# Mutating an antibody against Providencia ImpC

A tryptophan on a helix marks this site on Protein ImpC from Providencia, with acidic helical residues and a strand nearby. The binder is an antibody Fv.

Target sequence: MPRIEILFDKESKQKPSDKTRNALQEQIIKKIGDRFGPLSLRVAMSSSQSVTISGTKTDDEKEEIGQLLEEIWQDDSWVPA

Starting Fv: VH: QVQLVQSGAEVKKPGASVKVSCKAFGYTSILAIIHWVRQAPGQGLEWVGWIYPVFGSTNYAQKFQGRVTMTRDTSISTAYMELSRLRSDDTAVYYCARGPPWLISRIIWGQGTMVTVSS VL: DIQMTQSPSSVSASVGDRVTIACRASESISNELNWYQQRPGKAPQLLIYAASNLKSGVPSRFSGSGSGTDFTLTINSLQPEDFATYYCQQDYSLPYTFGGGTKLEIK

Predicted structure:
Amino acid sequence: MPRIEILFDKESKQKPSDKTRNALQEQIIKKIGDRFGPLSLRVAMSSSQSVTISGTKTDDEKEEIGQLLEEIWQDDSWVPA
Amino acid sequence: QVQLVQSGAEVKKPGASVKVSCKAFGYTSILAIIHWVRQAPGQGLEWVGWIYPVFGSTNYAQKFQGRVTMTRDTSISTAYMELSRLRSDDTAVYYCARGPPWLISRIIWGQGTMVTVSS
Amino acid sequence: DIQMTQSPSSVSASVGDRVTIACRASESISNELNWYQQRPGKAPQLLIYAASNLKSGVPSRFSGSGSGTDFTLTINSLQPEDFATYYCQQDYSLPYTFGGGTKLEIK
């Protein structure tokens, strides 16, 4: 089962709001969850910045999920005002 | 595919600063990390730190804390490493390497930048 | 910091030989161990990641094994292009650290 973990640095001036993190979570489920079925997802604040993809069967699957994450990041239409 | 092209060789005096650039050409992952690794002549590889360009966040090896600053300009796909208060033992080739943290098999390396620190 | 100890520091070998290079971590790093090849004047090239996974395009004569603290790179049937320096590297915890290198020279 693919796992996606996105941790935002709680000390960053650019840290997202709770509303933005919830919207990101919903967008990931919508675009990636529908394609890959059950998805373990964590979007949270932490002491450091990270993006982790694990639990995939192949590097090709991991690359595809990574590409979908990049599309979500490049498309700011889902970001709350 | 993706290439990393670094700035040219630098000769510096002790106490000066150097700023090395690393420009990505071709398709680039916006969630990729840029690592900086150095190698003194005839010596092994030493990790200096990384920058996460999309977030602007950094992490430096303790040895370089207070002397290294990693920055980026995402509009031109370029990362920078600046090392201050240079010493002769900072003489090394400085490499950048880029890849997503979840897919190390996609890591690519720049050609290296020789930095020579001499009196 | 996690220290990575490579042995031997250098090896003399002939084309067709089997060579084994060891890497030991000062504490457990699970399987988070990478192997790099570096030719003189060139940037390092990834060979093996996560202890045993060959990077795409790497010849099958290269193999990696181990977990925890003890890891091994094996090169079966050496070819002329394999004469280089090899580094292990942990990416388990920051700061990432490299072994001291193993220089593989033609006998």

Binder residues are marked heavy or light and numbered sequentially along each chain. Initially, heavy I30, L31, V54 and F55 gather around target W73, while the CDR-H3 loop reaches target D59, K62 and E63.

Each variant is compared with the parent, the best design so far. All structures and outcomes here are computed predictions, not laboratory measurements.

## Heavy R106K

What happens when lysine replaces this CDR-H3 arginine?

Prediction: The variant comes out ahead and becomes the parent. Lysine keeps the salt bridge to target E63 but loses arginine's packing there. Hydrogen bonds from heavy Y27 to target E70 and heavy S105 to target D59 also disappear, so the contacts do not explain the gain.

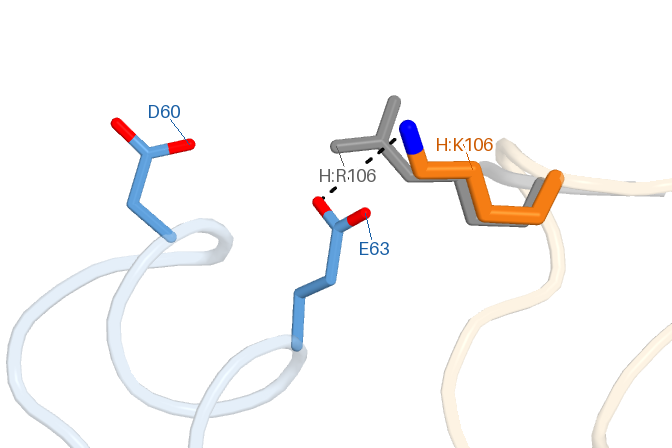
Heavy R106K near target D60 and E63, with the old side chain gray, the new one orange and target residues blue. Each close-up shows one of several predicted models, with close polar atoms joined by dashes; the text follows the consensus of the predictions, so the two can differ.

## Heavy Y52W + G56Q

How do two larger side chains fare in CDR-H2?

Prediction: Modelled binding is much stronger, and both mutations carry forward. Tryptophan keeps tyrosine's contacts with target Q49 and V51 and adds S50. Where glycine only grazes target Q14, glutamine rests against it and forms a hydrogen bond. Either mutation, or both, could account for the gain.

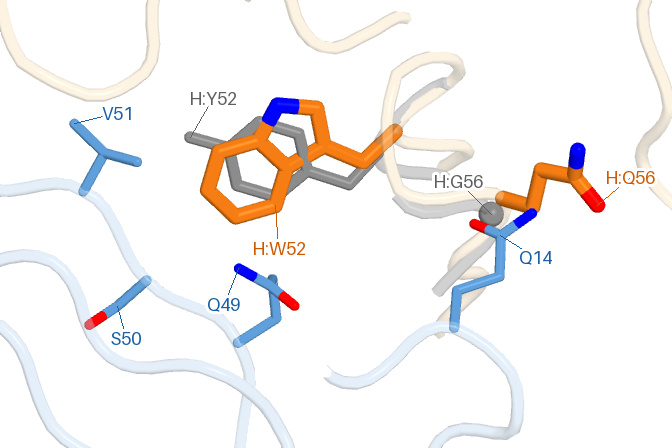
Heavy Y52W + G56Q with target Q14, Q49, S50 and V51.

## Heavy W52N + K106N

What if both positions become asparagine?

Prediction: The variant falls far behind, with no reliable placement on the target. Short, neutral asparagine probably replaces neither the ring against target Q49, S50 and V51 nor the charge facing E63, though the two effects cannot be separated.

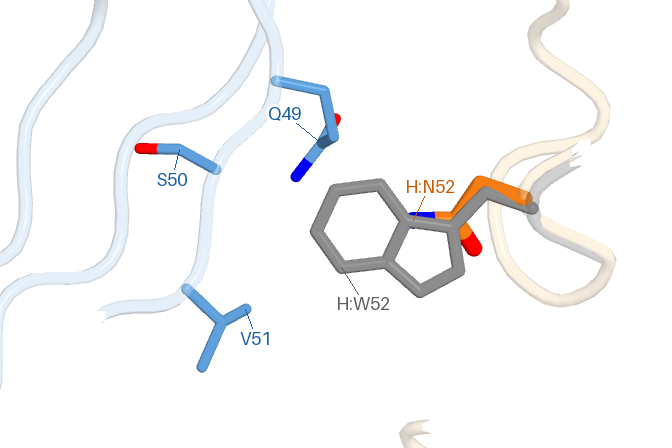
Heavy W52N, overlaid on the parent's pose, with target Q49, S50 and V51.

## Heavy Q56L

What does leucine do in this glutamine's place?

Prediction: Binding is expected to be much weaker. Leucine still touches target Q14 but cannot hydrogen-bond to it, suggesting that the polar amide matters beyond simply filling space.

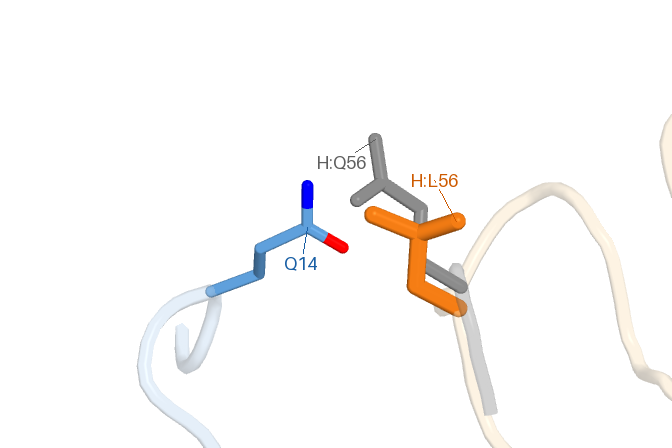
Heavy Q56L beside target Q14.

## Heavy P101V

How does CDR-H3 respond to valine in place of proline?

Prediction: This variant trails the parent by a wide margin. Proline only brushes target V51, yet without it the complex becomes uncertain. Its rigid ring may shape the loop.

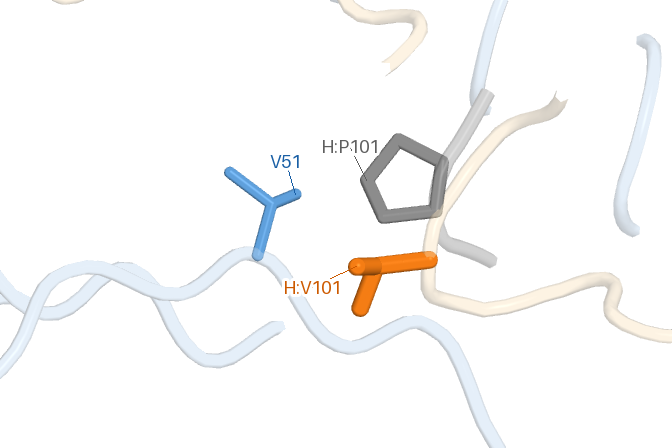
Heavy P101V near target V51.

## Heavy S29K

What follows from putting lysine in CDR-H1?

Prediction: Computed binding is much weaker. Serine's hydrogen bond to target E70 gives way to simple contact, with no salt bridge. Added packing from heavy I30 and V54 against target W73 apparently cannot make up for a well-placed hydroxyl.

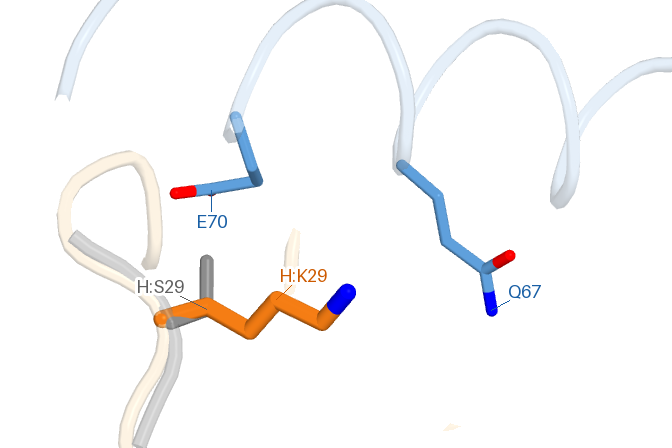
Heavy S29K with target Q67 and E70.

## Heavy L31N

What if this CDR-H1 leucine turns polar?

Prediction: The variant comes out far behind and has no dependable pose. Leucine nestles against target L69, E70 and W73, and its backbone hydrogen-bonds to E70. An amide probably suits this largely nonpolar patch poorly.

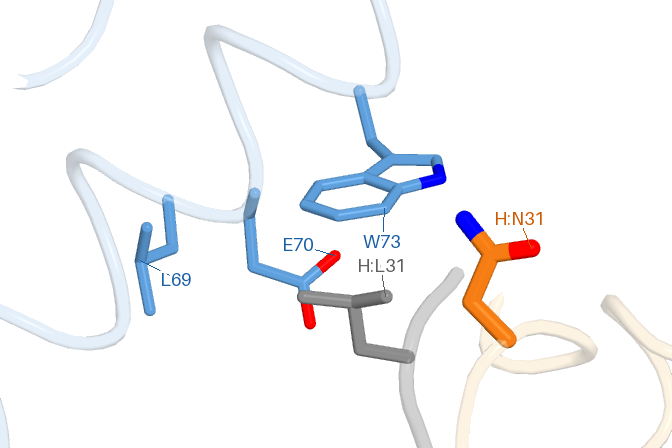
Heavy L31N, overlaid on the parent's pose, with target L69, E70 and W73.

## Heavy W102E

How does glutamate compare with the CDR-H3 tryptophan?

Prediction: Modelled binding weakens sharply. Tryptophan spans target V51 and I53 on the strand and K62 and G66 on the helix. With glutamate the docking is uncertain, plausibly because a charged group cannot replace that broad ring.

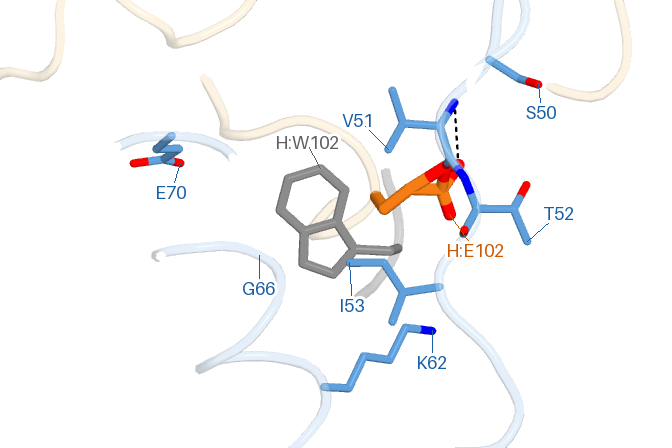
Heavy W102E with target residues including V51, I53, K62 and G66.

## Heavy W102Y

What about tyrosine at the same position?

Prediction: It lands far behind the parent. Tyrosine retains target V51, I53 and G66 but loses K62, and the backbones of heavy I30 and L31 lose their hydrogen bonds to target E70. The position seems to need tryptophan's larger ring.

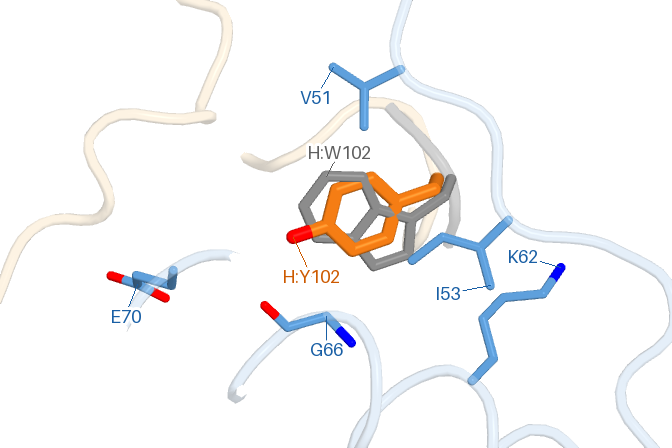
Heavy W102Y with target V51, I53, K62, G66 and E70.

## Heavy P101W

What happens when the CDR-H3 proline becomes tryptophan?

Prediction: Expected binding is far weaker. Proline's glancing contact with target V51 gives way to an unresolved interface. Since valine fares similarly, losing proline's backbone constraint is a likelier cause than bulk alone.

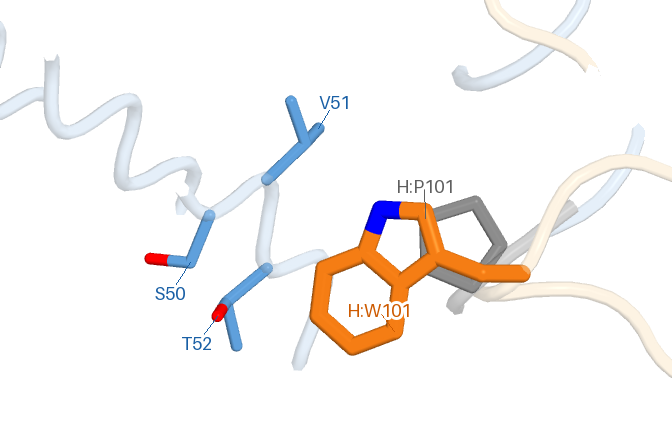
Heavy P101W near target S50, V51 and T52.

## Heavy I30K + W52Y

How does a CDR-H1 lysine combine with the original CDR-H2 tyrosine?

Prediction: The pair comes out far behind and cannot be placed with confidence. In the parent, heavy I30 hydrogen-bonds through its backbone to target E70, and heavy W52 covers target Q49, S50 and V51. Disturbing either region could be responsible.

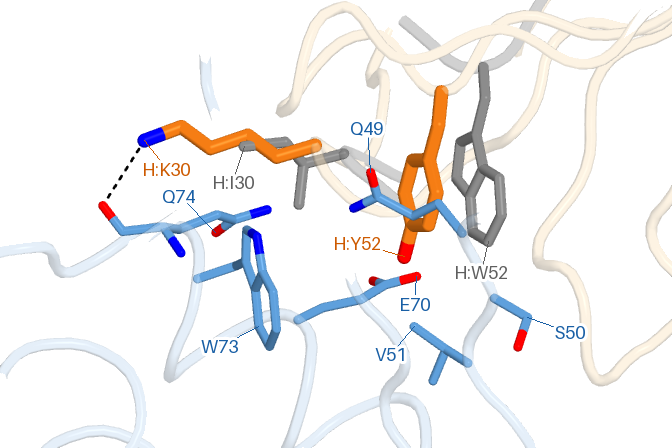
Heavy I30K + W52Y with target Q49, S50, V51, E70, W73 and Q74.

## Heavy W102D + light Y49H

What comes of aspartate in CDR-H3 and histidine in the light framework?

Prediction: Computed binding drops steeply, leaving no trustworthy pose. The mutations remove the ring spanning the target's strand and helix, and the tyrosine that hydrogen-bonds to target D59. Other variants at heavy 102 suggest that losing tryptophan could suffice, so histidine's effect is unknown.

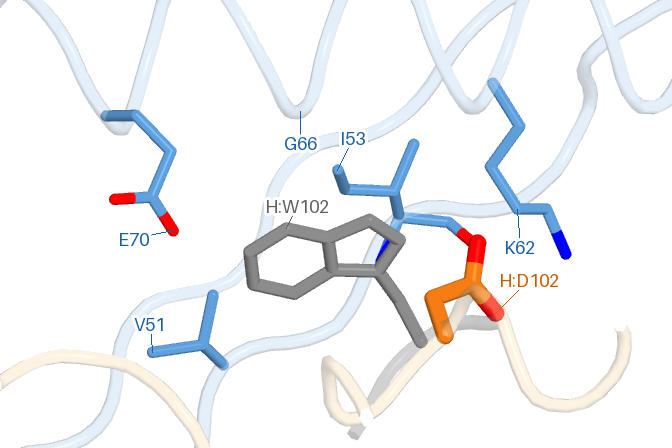
Heavy W102D, overlaid on the parent's pose, with target V51, I53, K62, G66 and E70.

## Heavy F55S

How does serine fare in place of the CDR-H2 phenylalanine?

Prediction: The parent stays far ahead. Phenylalanine sits among target F8, Q49, V51 and W73, whereas the variant finds no convincing fit. Small, polar serine probably leaves this hydrophobic cluster unfilled.

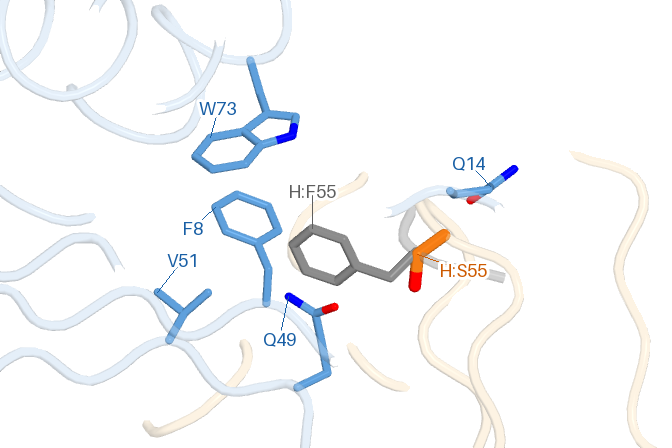
Heavy F55S, overlaid on the parent's pose, with target F8, Q14, Q49, V51 and W73.

## Heavy I107V

What does trimming one carbon from this CDR-H3 residue do?

Prediction: Modelled binding is weaker. Neither residue touches the target consistently, so the contacts offer no explanation.

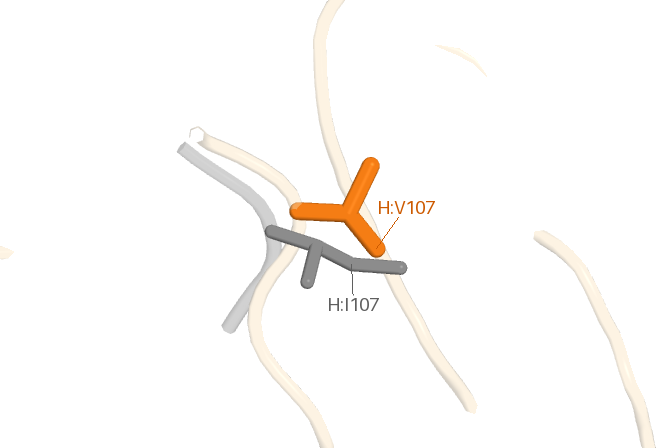
Heavy I107V, with no target residue near enough to draw.

## Heavy K106E

What if this CDR-H3 charge is reversed?

Prediction: The variant drops far behind, and its placement is uncertain. Lysine forms a salt bridge with target E63, which glutamate would likely repel.

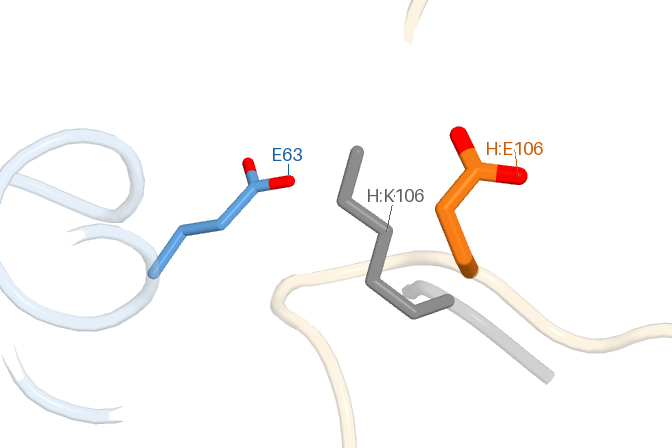
Heavy K106E, overlaid on the parent's pose, with target E63.

## Heavy L103Q

What if this CDR-H3 leucine turns polar?

Prediction: The variant comes out ahead and becomes the parent. Glutamine keeps leucine's contacts with target D59, K62 and E63 and adds hydrogen bonds to the side chain and backbone of D59. An amide seems better suited to these charged surroundings. Heavy I30 also gains contact with target W73 and Q74, and heavy W102 with target T52.

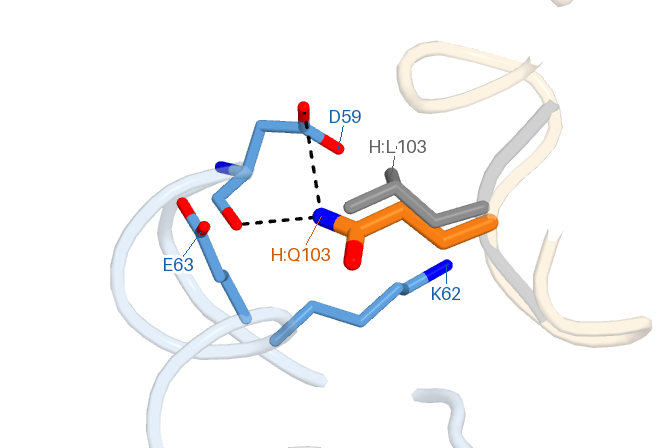
Heavy L103Q with target D59, K62 and E63.

## Heavy Y52W + G56Q + L103Q + R106K

The best design overall carries these four mutations. It comes out far ahead of the start in the prediction, with a confidently modelled interface.

Final Fv: VH: QVQLVQSGAEVKKPGASVKVSCKAFGYTSILAIIHWVRQAPGQGLEWVGWIWPVFQSTNYAQKFQGRVTMTRDTSISTAYMELSRLRSDDTAVYYCARGPPWQISKIIWGQGTMVTVSS VL: DIQMTQSPSSVSASVGDRVTIACRASESISNELNWYQQRPGKAPQLLIYAASNLKSGVPSRFSGSGSGTDFTLTINSLQPEDFATYYCQQDYSLPYTFGGGTKLEIK

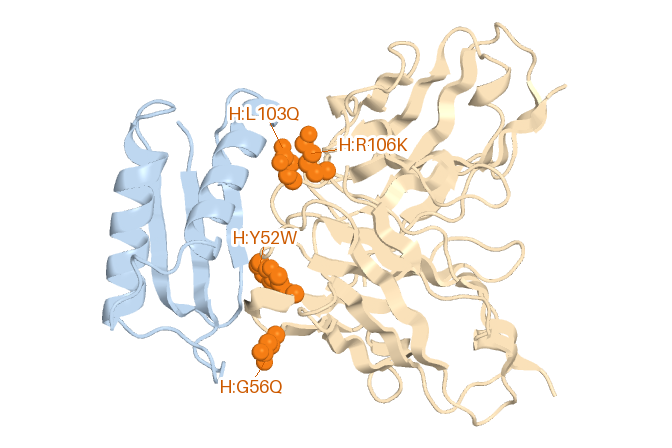
The final complex, with the target pale blue, the binder pale orange and side chains that differ from the start as orange spheres.

## What ImpC wants from a binder

The predictions favor hydrophobic side chains at the center: heavy L31 and F55 around target W73, and heavy W102 across the strand and helix. Heavy W52 extends the strand contact, though its contribution is never isolated.

Around that center they favor matched polar partners: heavy S29 for target E70, heavy Q56 for target Q14, heavy Q103 for target D59, and heavy K106 for target E63. Heavy S105 and light Y49 also hydrogen-bond to target D59.

They disfavor smaller or polar replacements in the center, losing the hydrogen bonds at heavy 29 and 56, and an acid at heavy 102 or 106. They also favor keeping heavy P101 and I107, which may support CDR-H3 despite making little contact with the target.